The target is an mRNA interferase from Bacteroidota.

Target sequence: MVNKIRQYDIYWISLDPIIGSEMAKIRPCVVVSPNEMNQFLRTVVIIPITSTLKDYPWRINCTISGRNGSVATDQIKAIDTSRIGKKVGMLLTKEIELLKEVIQKMLID

Starting binder sequence: EIDFDDDDDFDAEEAINNIREIIRLLRRALRLMKSNGISAASIRRVIKFIRFFEKMLRFYERRRRQ

A model of the two together, with the target as the first chain:
Amino acid sequence: MVNKIRQYDIYWISLDPIIGSEMAKIRPCVVVSPNEMNQFLRTVVIIPITSTLKDYPWRINCTISGRNGSVATDQIKAIDTSRIGKKVGMLLTKEIELLKEVIQKMLID
Amino acid sequence: EIDFDDDDDFDAEEAINNIREIIRLLRRALRLMKSNGISAASIRRVIKFIRFFEKMLRFYERRRRQ
């Protein structure tokens, strides 16, 4: 079950199964924890992707399944792997580089 | 097609709480890795990950005041 959870892959993840529709609470999220952790632990660190594109400097624009999205680094969280559903895709190399640059800029100060 | 959760406003308190939870979980994982004889190289990578989140925590704590 926890096999094949790879860093920078995007999955449908159940973040908050609140009343109403469980499908409305499933969000695309990119895994950012290192693969050493992903293979060993039942917890991964993810960043949700939102459909709203805002100009926050800590958010990265991306494309998932042909649609525009925003990697909302400010919403980073840890989740149990039991919440991970179907793979959507993976971040493009340029998107990964931008994400690393944004994160590093946050840490330099 | 599933609608995304579009709560996209920055919330410093939520970010801080999430990062503190991440650090707590990573420290627990680190203790388990050490107890199970996981390689020093793997342990060092997790330590770097913890330090990354500690710096991110300080970044958001400064932003909370603004």

Every structure and change in binding described here was predicted by computation, not measured.

## Variant 1: F4D+R63V

F4D+R63V was predicted to be beneficial and became the parent sequence. In the binder's opening loop, Phe4 had rested against the target's Pro28, Thr50 and Ser51, whereas Asp4 found no lasting partner. In helix 2, Val63 reached target Trp58, which Arg63 had not. Binder Asp7 also gained a salt bridge to target Lys25, and binder Asp8 a hydrogen bond to target Thr52. Either edit could have been responsible.

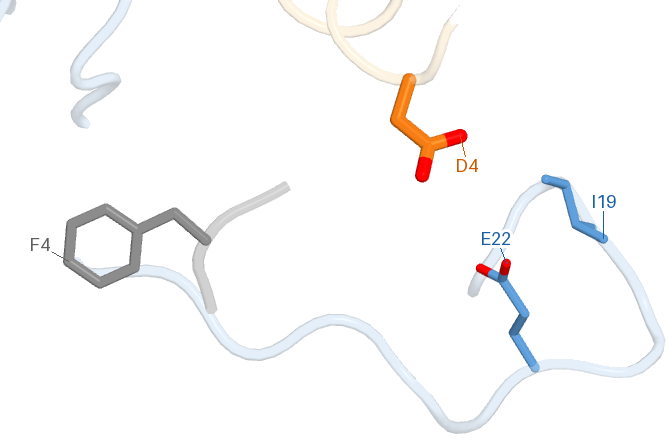
F4D near the target's Ile19 and Glu22, with the old side chain gray, the new one orange and target residues blue. In every panel, a dashed line is a polar contact in that particular model; the discussion ignores those that don't recur across predictions.

## Variant 2: I22Q+A29L

These helix 1 edits were predicted to be deleterious. Binder Ile22 had nestled among the target's Val45, Ile76, Lys77 and Ala78. Glutamine hydrogen-bonded to the Ala78 backbone but lost Val45. Leucine at 29 traded target Leu41 for Met37 and Thr43, and the binder shifted. Lost hydrophobic packing and extra bulk were both plausible causes.

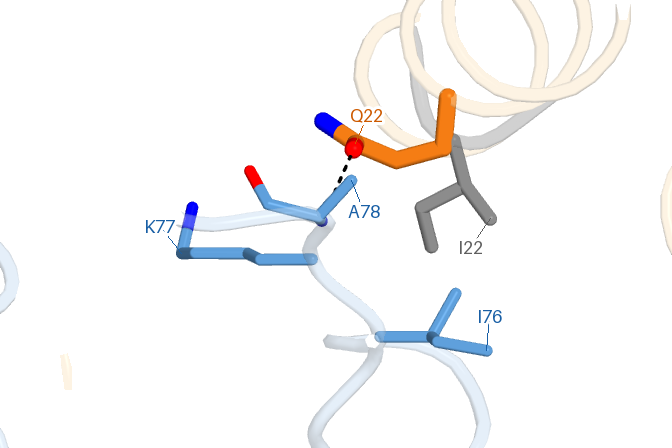
I22Q with target Ile76, Lys77 and Ala78.

## Variant 3: I22F

The prediction for I22F was strongly deleterious. The binder could no longer be placed reliably on the target, suggesting that a rigid ring did not fit the space isoleucine had filled.

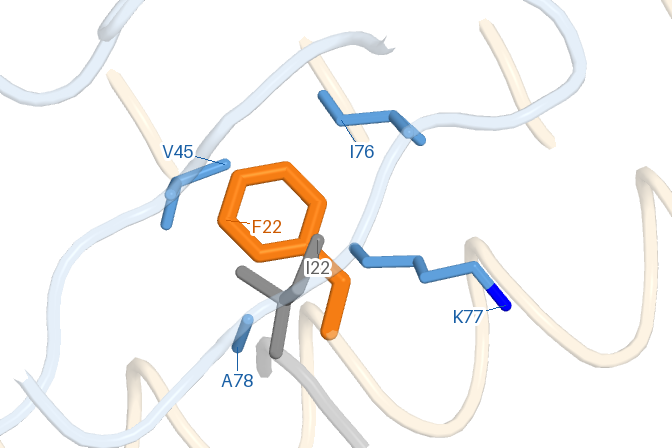
I22F with target Val45, Ile76, Lys77 and Ala78.

## Variant 4: I22Y

I22Y was also predicted to be strongly deleterious, again leaving the binding mode uncertain. Tyrosine probably shared phenylalanine's problem of size, while bringing a hydroxyl to a largely nonpolar site.

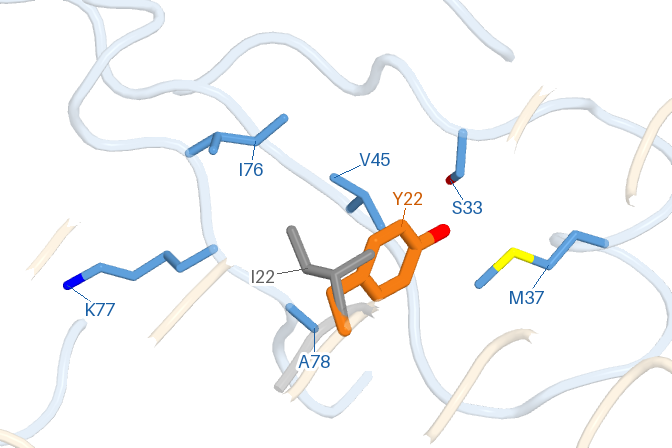
I22Y with target residues including Met37, Val45 and Ile76.

## Variant 5: K55R

K55R, in helix 2, was predicted to be neutral and was not kept. Both side chains are long and positively charged, and both lay against target Leu107.

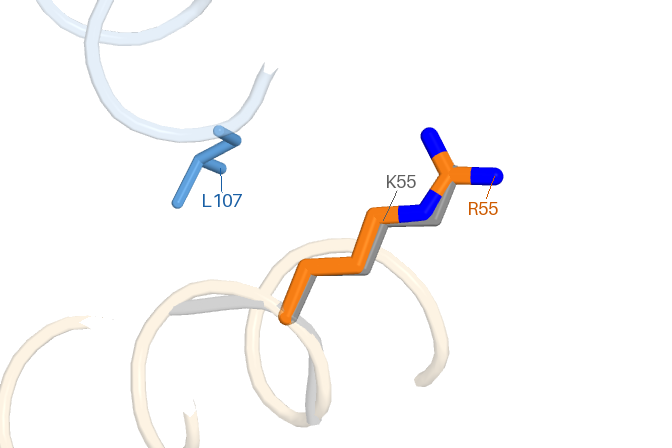
K55R beside target Leu107.

## Variant 6: S42A+F52D

Predicted to be beneficial, S42A+F52D became the new parent sequence. In helix 2, Ala42 met target Glu36, which serine had not steadily touched. Phe52 had covered target Ile103 and Leu107, while aspartate kept only Leu107. Binder Asn36 also reached target Phe40. Alanine's preference for helices may have helped, but the contacts did not explain why a charge was tolerated beside leucine, and neither edit was tried alone.

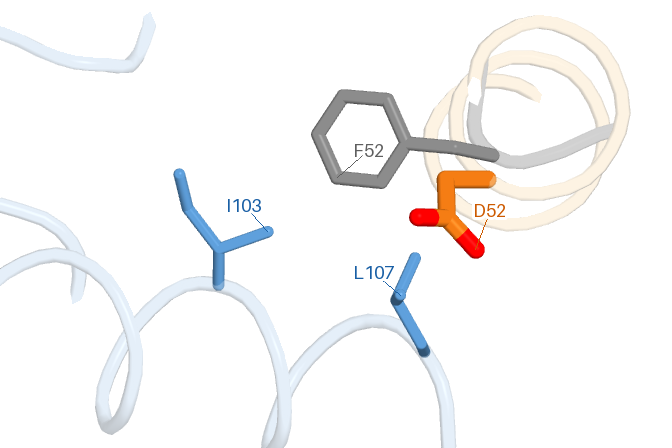
F52D with target Ile103 and Leu107.

## Variant 7: Y60F

Y60F was predicted to be beneficial and was carried forward. This helix 2 ring touched the target's Trp58, Asp74 and Met106 both before and after. Binder Ile19 gained contact with target Ile76, while binder Asp8 lost a hydrogen bond to target Thr50. Removing the hydroxyl may have made the ring easier to bury.

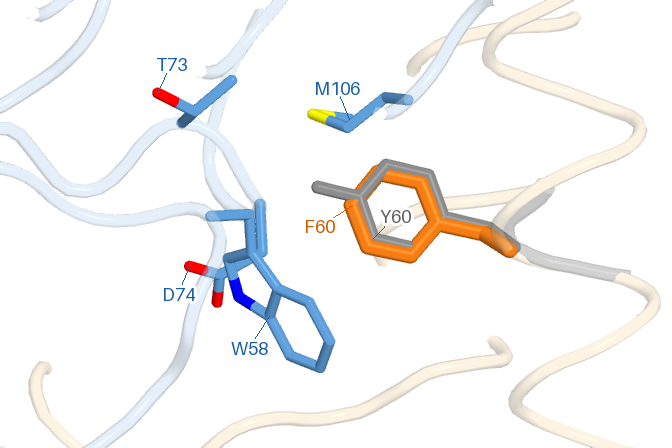
Y60F among target Trp58, Thr73, Asp74 and Met106.

## Variant 8: K55Q

For K55Q, the prediction was deleterious. Glutamine stayed against target Leu107, and binder Asp8 regained its bond to target Thr50, so the contacts offered no clear reason for the decline.

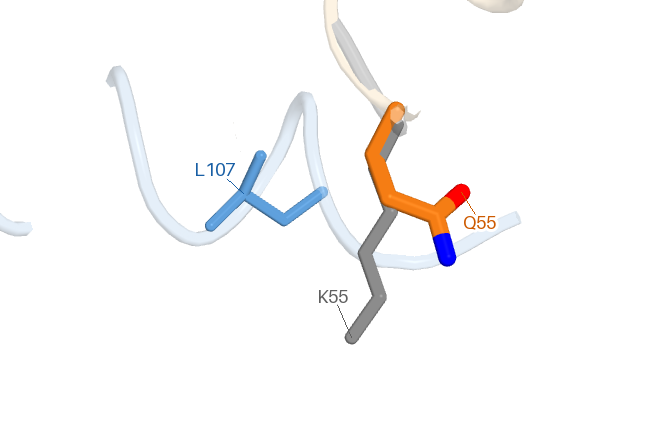
K55Q beside target Leu107.

## Variant 9: E1D+K55R

Together, E1D+K55R were predicted to be deleterious. The binder's first residue stayed free of the target in either form, and Arg55 kept lysine's contact with target Leu107. Neither change revealed an obvious cost.

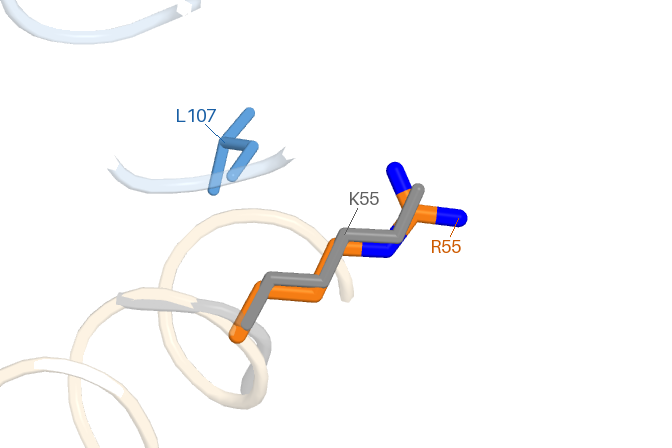
K55R next to target Leu107.

## Variant 10: I22V

I22V was predicted to be deleterious. Valine retained the target's Val45 and Lys77 but lost Ile76 and Ala78, although binder Ala15 picked up target Asp74. Just one carbon smaller than isoleucine, it apparently underfilled the site.

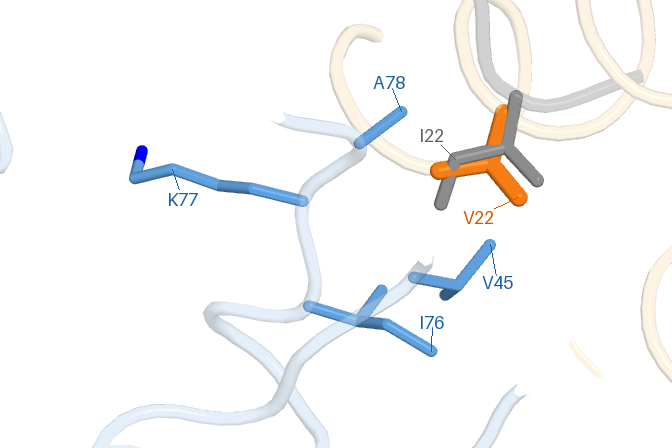
I22V with target Val45, Ile76, Lys77 and Ala78.

## Variant 11: A29P+F59M

A deleterious effect was predicted for A29P+F59M. Binder position 29 still touched target Leu41, and position 59, in helix 2, still touched target Trp58 and Met106. Proline, lacking a backbone NH, may have strained helix 1, or methionine may have matched tryptophan less well than a flat ring did.

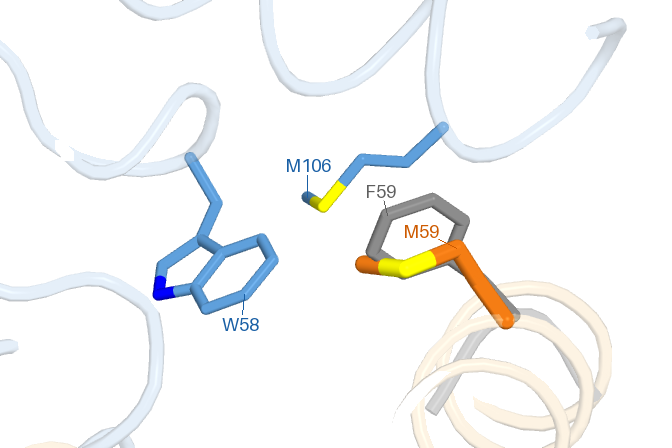
F59M with target Trp58 and Met106.

## Variant 12: E1D

Alone, E1D was predicted to be neutral and was not kept. Shortening this acidic side chain at the binder's tip neither made nor broke a lasting contact.

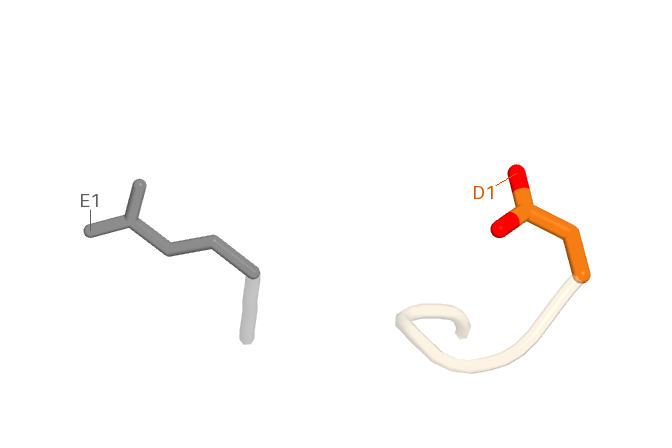
E1D, with no target residue close enough to draw.

## Variant 13: K55R

On the current parent sequence, K55R was predicted to be deleterious. Arginine again lay against target Leu107, and binder Asp8 even gained a salt bridge to target Arg27, so the contacts did not explain the loss. The result pointed to K55R as the cost in variant 9, and its neutral showing in variant 5 suggested that the surrounding sequence mattered.

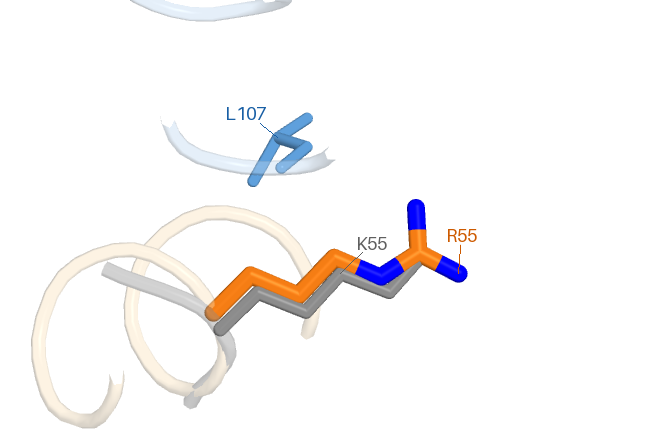
K55R alongside target Leu107.

## Variant 14: E1D+D5E

E1D+D5E was predicted to be neutral, leaving the parent sequence unchanged. Both edits preserved negative charge in the binder's opening loop, and neither position held on to the target before or after.

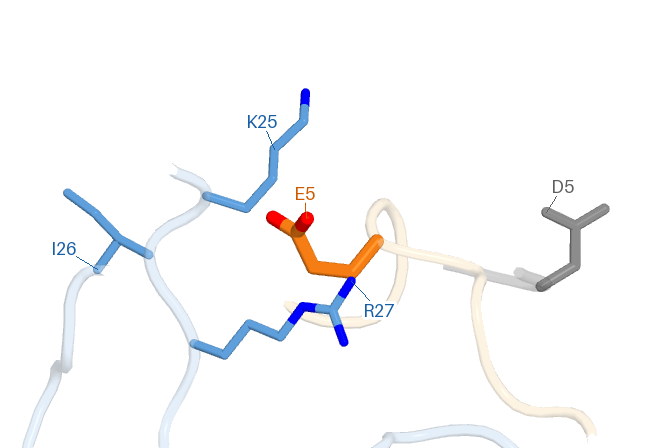
D5E near target Lys25, Ile26 and Arg27.

## Variant 15: I22E+V63A

This pair was predicted to be strongly deleterious. Binder Glu22 hydrogen-bonded to the backbone of target Ala78 but lost Val45 and Ile76, while binder Ala63 fell short of target Trp58. Both edits gave up hydrophobic contact, and partly burying a charge may have added to the penalty.

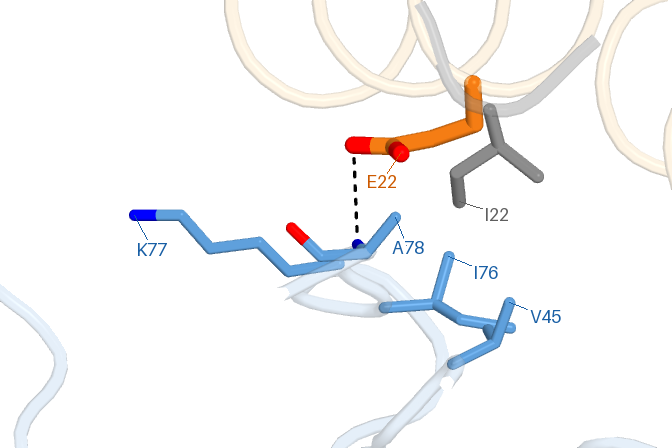
I22E with target Val45, Ile76, Lys77 and Ala78.

## Variant 16: N18K+F60V

Strongly deleterious was also the prediction for N18K+F60V, which yielded no trustworthy complex. Binder Asn18, in helix 1, had only grazed the target's Gln75, Ile76 and Lys77, whereas Phe60 had been well seated against target Trp58, Asp74 and Met106. Losing that ring seemed the likelier cause, though lysine near Lys77 could have contributed.

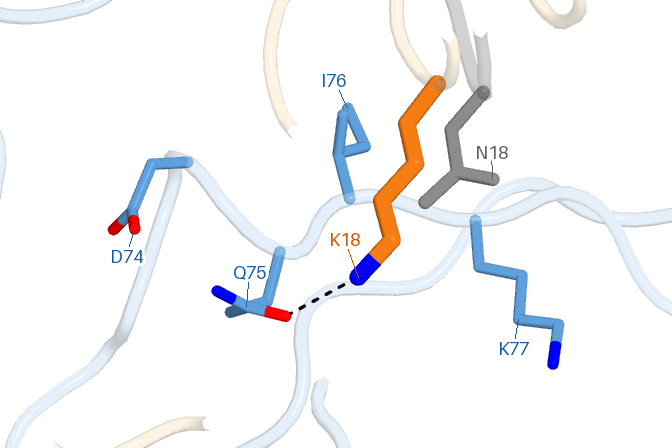
N18K with target Asp74, Gln75, Ile76 and Lys77.

## Variant 17: F53M

F53M, in helix 2, was predicted to be beneficial and joined the parent sequence. Methionine kept phenylalanine's contact with target Ile76. Nearby, binder Asn18 formed a hydrogen bond to the Ile76 backbone, binder Ala15 reached target Asp74, and binder Asp52 moved from target Leu107 to Ile103. The flexible side chain may have let both helices settle more comfortably.

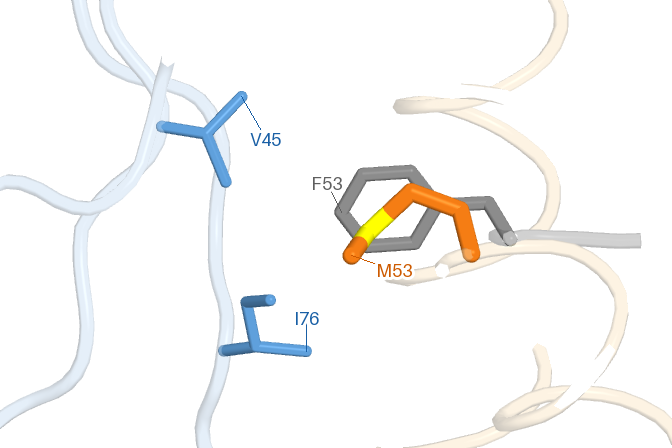
F53M with target Val45 and Ile76.

## Variant 18: N18R+K55R

The net effect of N18R+K55R was predicted to be neutral, and the pair was not kept. Binder Arg18 preserved the hydrogen bond to the target's Ile76 backbone, added one to the Asp74 backbone and lay along Gln75 and Lys77. Binder Arg55 spread from target Leu107 to Gln104 and Met106, while binder Ile22 lost target Ala78. A wider footprint did not improve predicted binding.

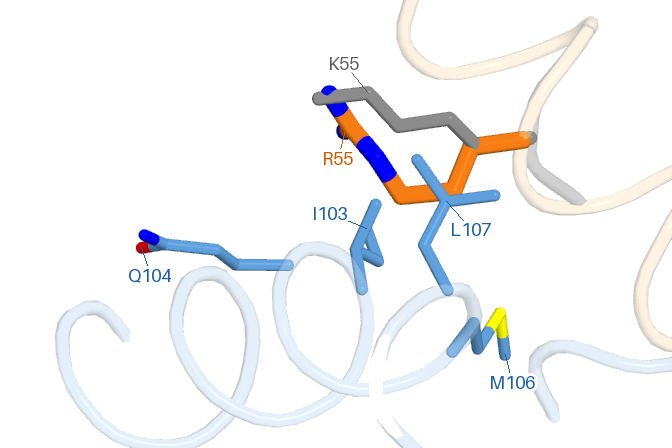
K55R with target Ile103, Gln104, Met106 and Leu107.

## Variant 19: D7P

D7P was predicted to be neutral and was not adopted. The hydrogen bond from this binder loop position to target Gln75 survived, presumably because it used the backbone carbonyl, which proline retains.

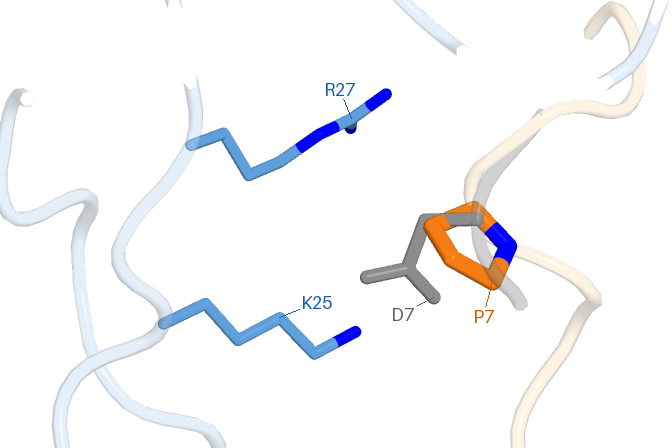
D7P near target Lys25 and Arg27.

## What the predictions favor

The best design was variant 17, carrying F4D+S42A+F52D+F53M+Y60F+R63V. Its modelled interface was confident, and its predicted binding was far better than that of the starting binder.

Final binder sequence: EIDDDDDDDFDAEEAINNIREIIRLLRRALRLMKSNGISAAAIRRVIKFIRDMEKMLRFFERVRRQ

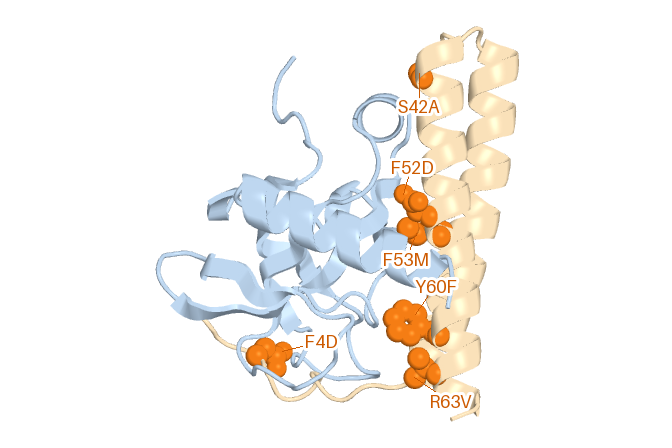
The final complex, with the target pale blue, the binder pale orange and side chains that differ from the start as orange spheres.

The predictions favored closely fitted hydrophobic side chains. At binder position 22, against the target's Val45, Ile76, Lys77 and Ala78, isoleucine beat every alternative tried. Beside target Ile76, flexible methionine was preferred to phenylalanine at binder position 53. The target's Trp58 and Met106 were best served by phenylalanine without a hydroxyl at binder position 60, accompanied by Phe59 and Val63, although those two were only tested in paired edits.

Around this core, binder Leu25, Leu26, Met33, Phe49 and Met56 supplied further nonpolar contact. Binder Asp9 and Arg45 made salt bridges to target Lys54 and Glu36, and binder Asn18 bonded to the target's backbone. Lysine remained the safest choice at binder position 55, while the swaps at 1, 5 and 7 made little difference.

The predictions argued against rings or a smaller side chain at binder position 22. Less directly, since the edits came in pairs, they also disfavored polar residues there, proline within helix 1, and shrinking the side chains that face target Trp58.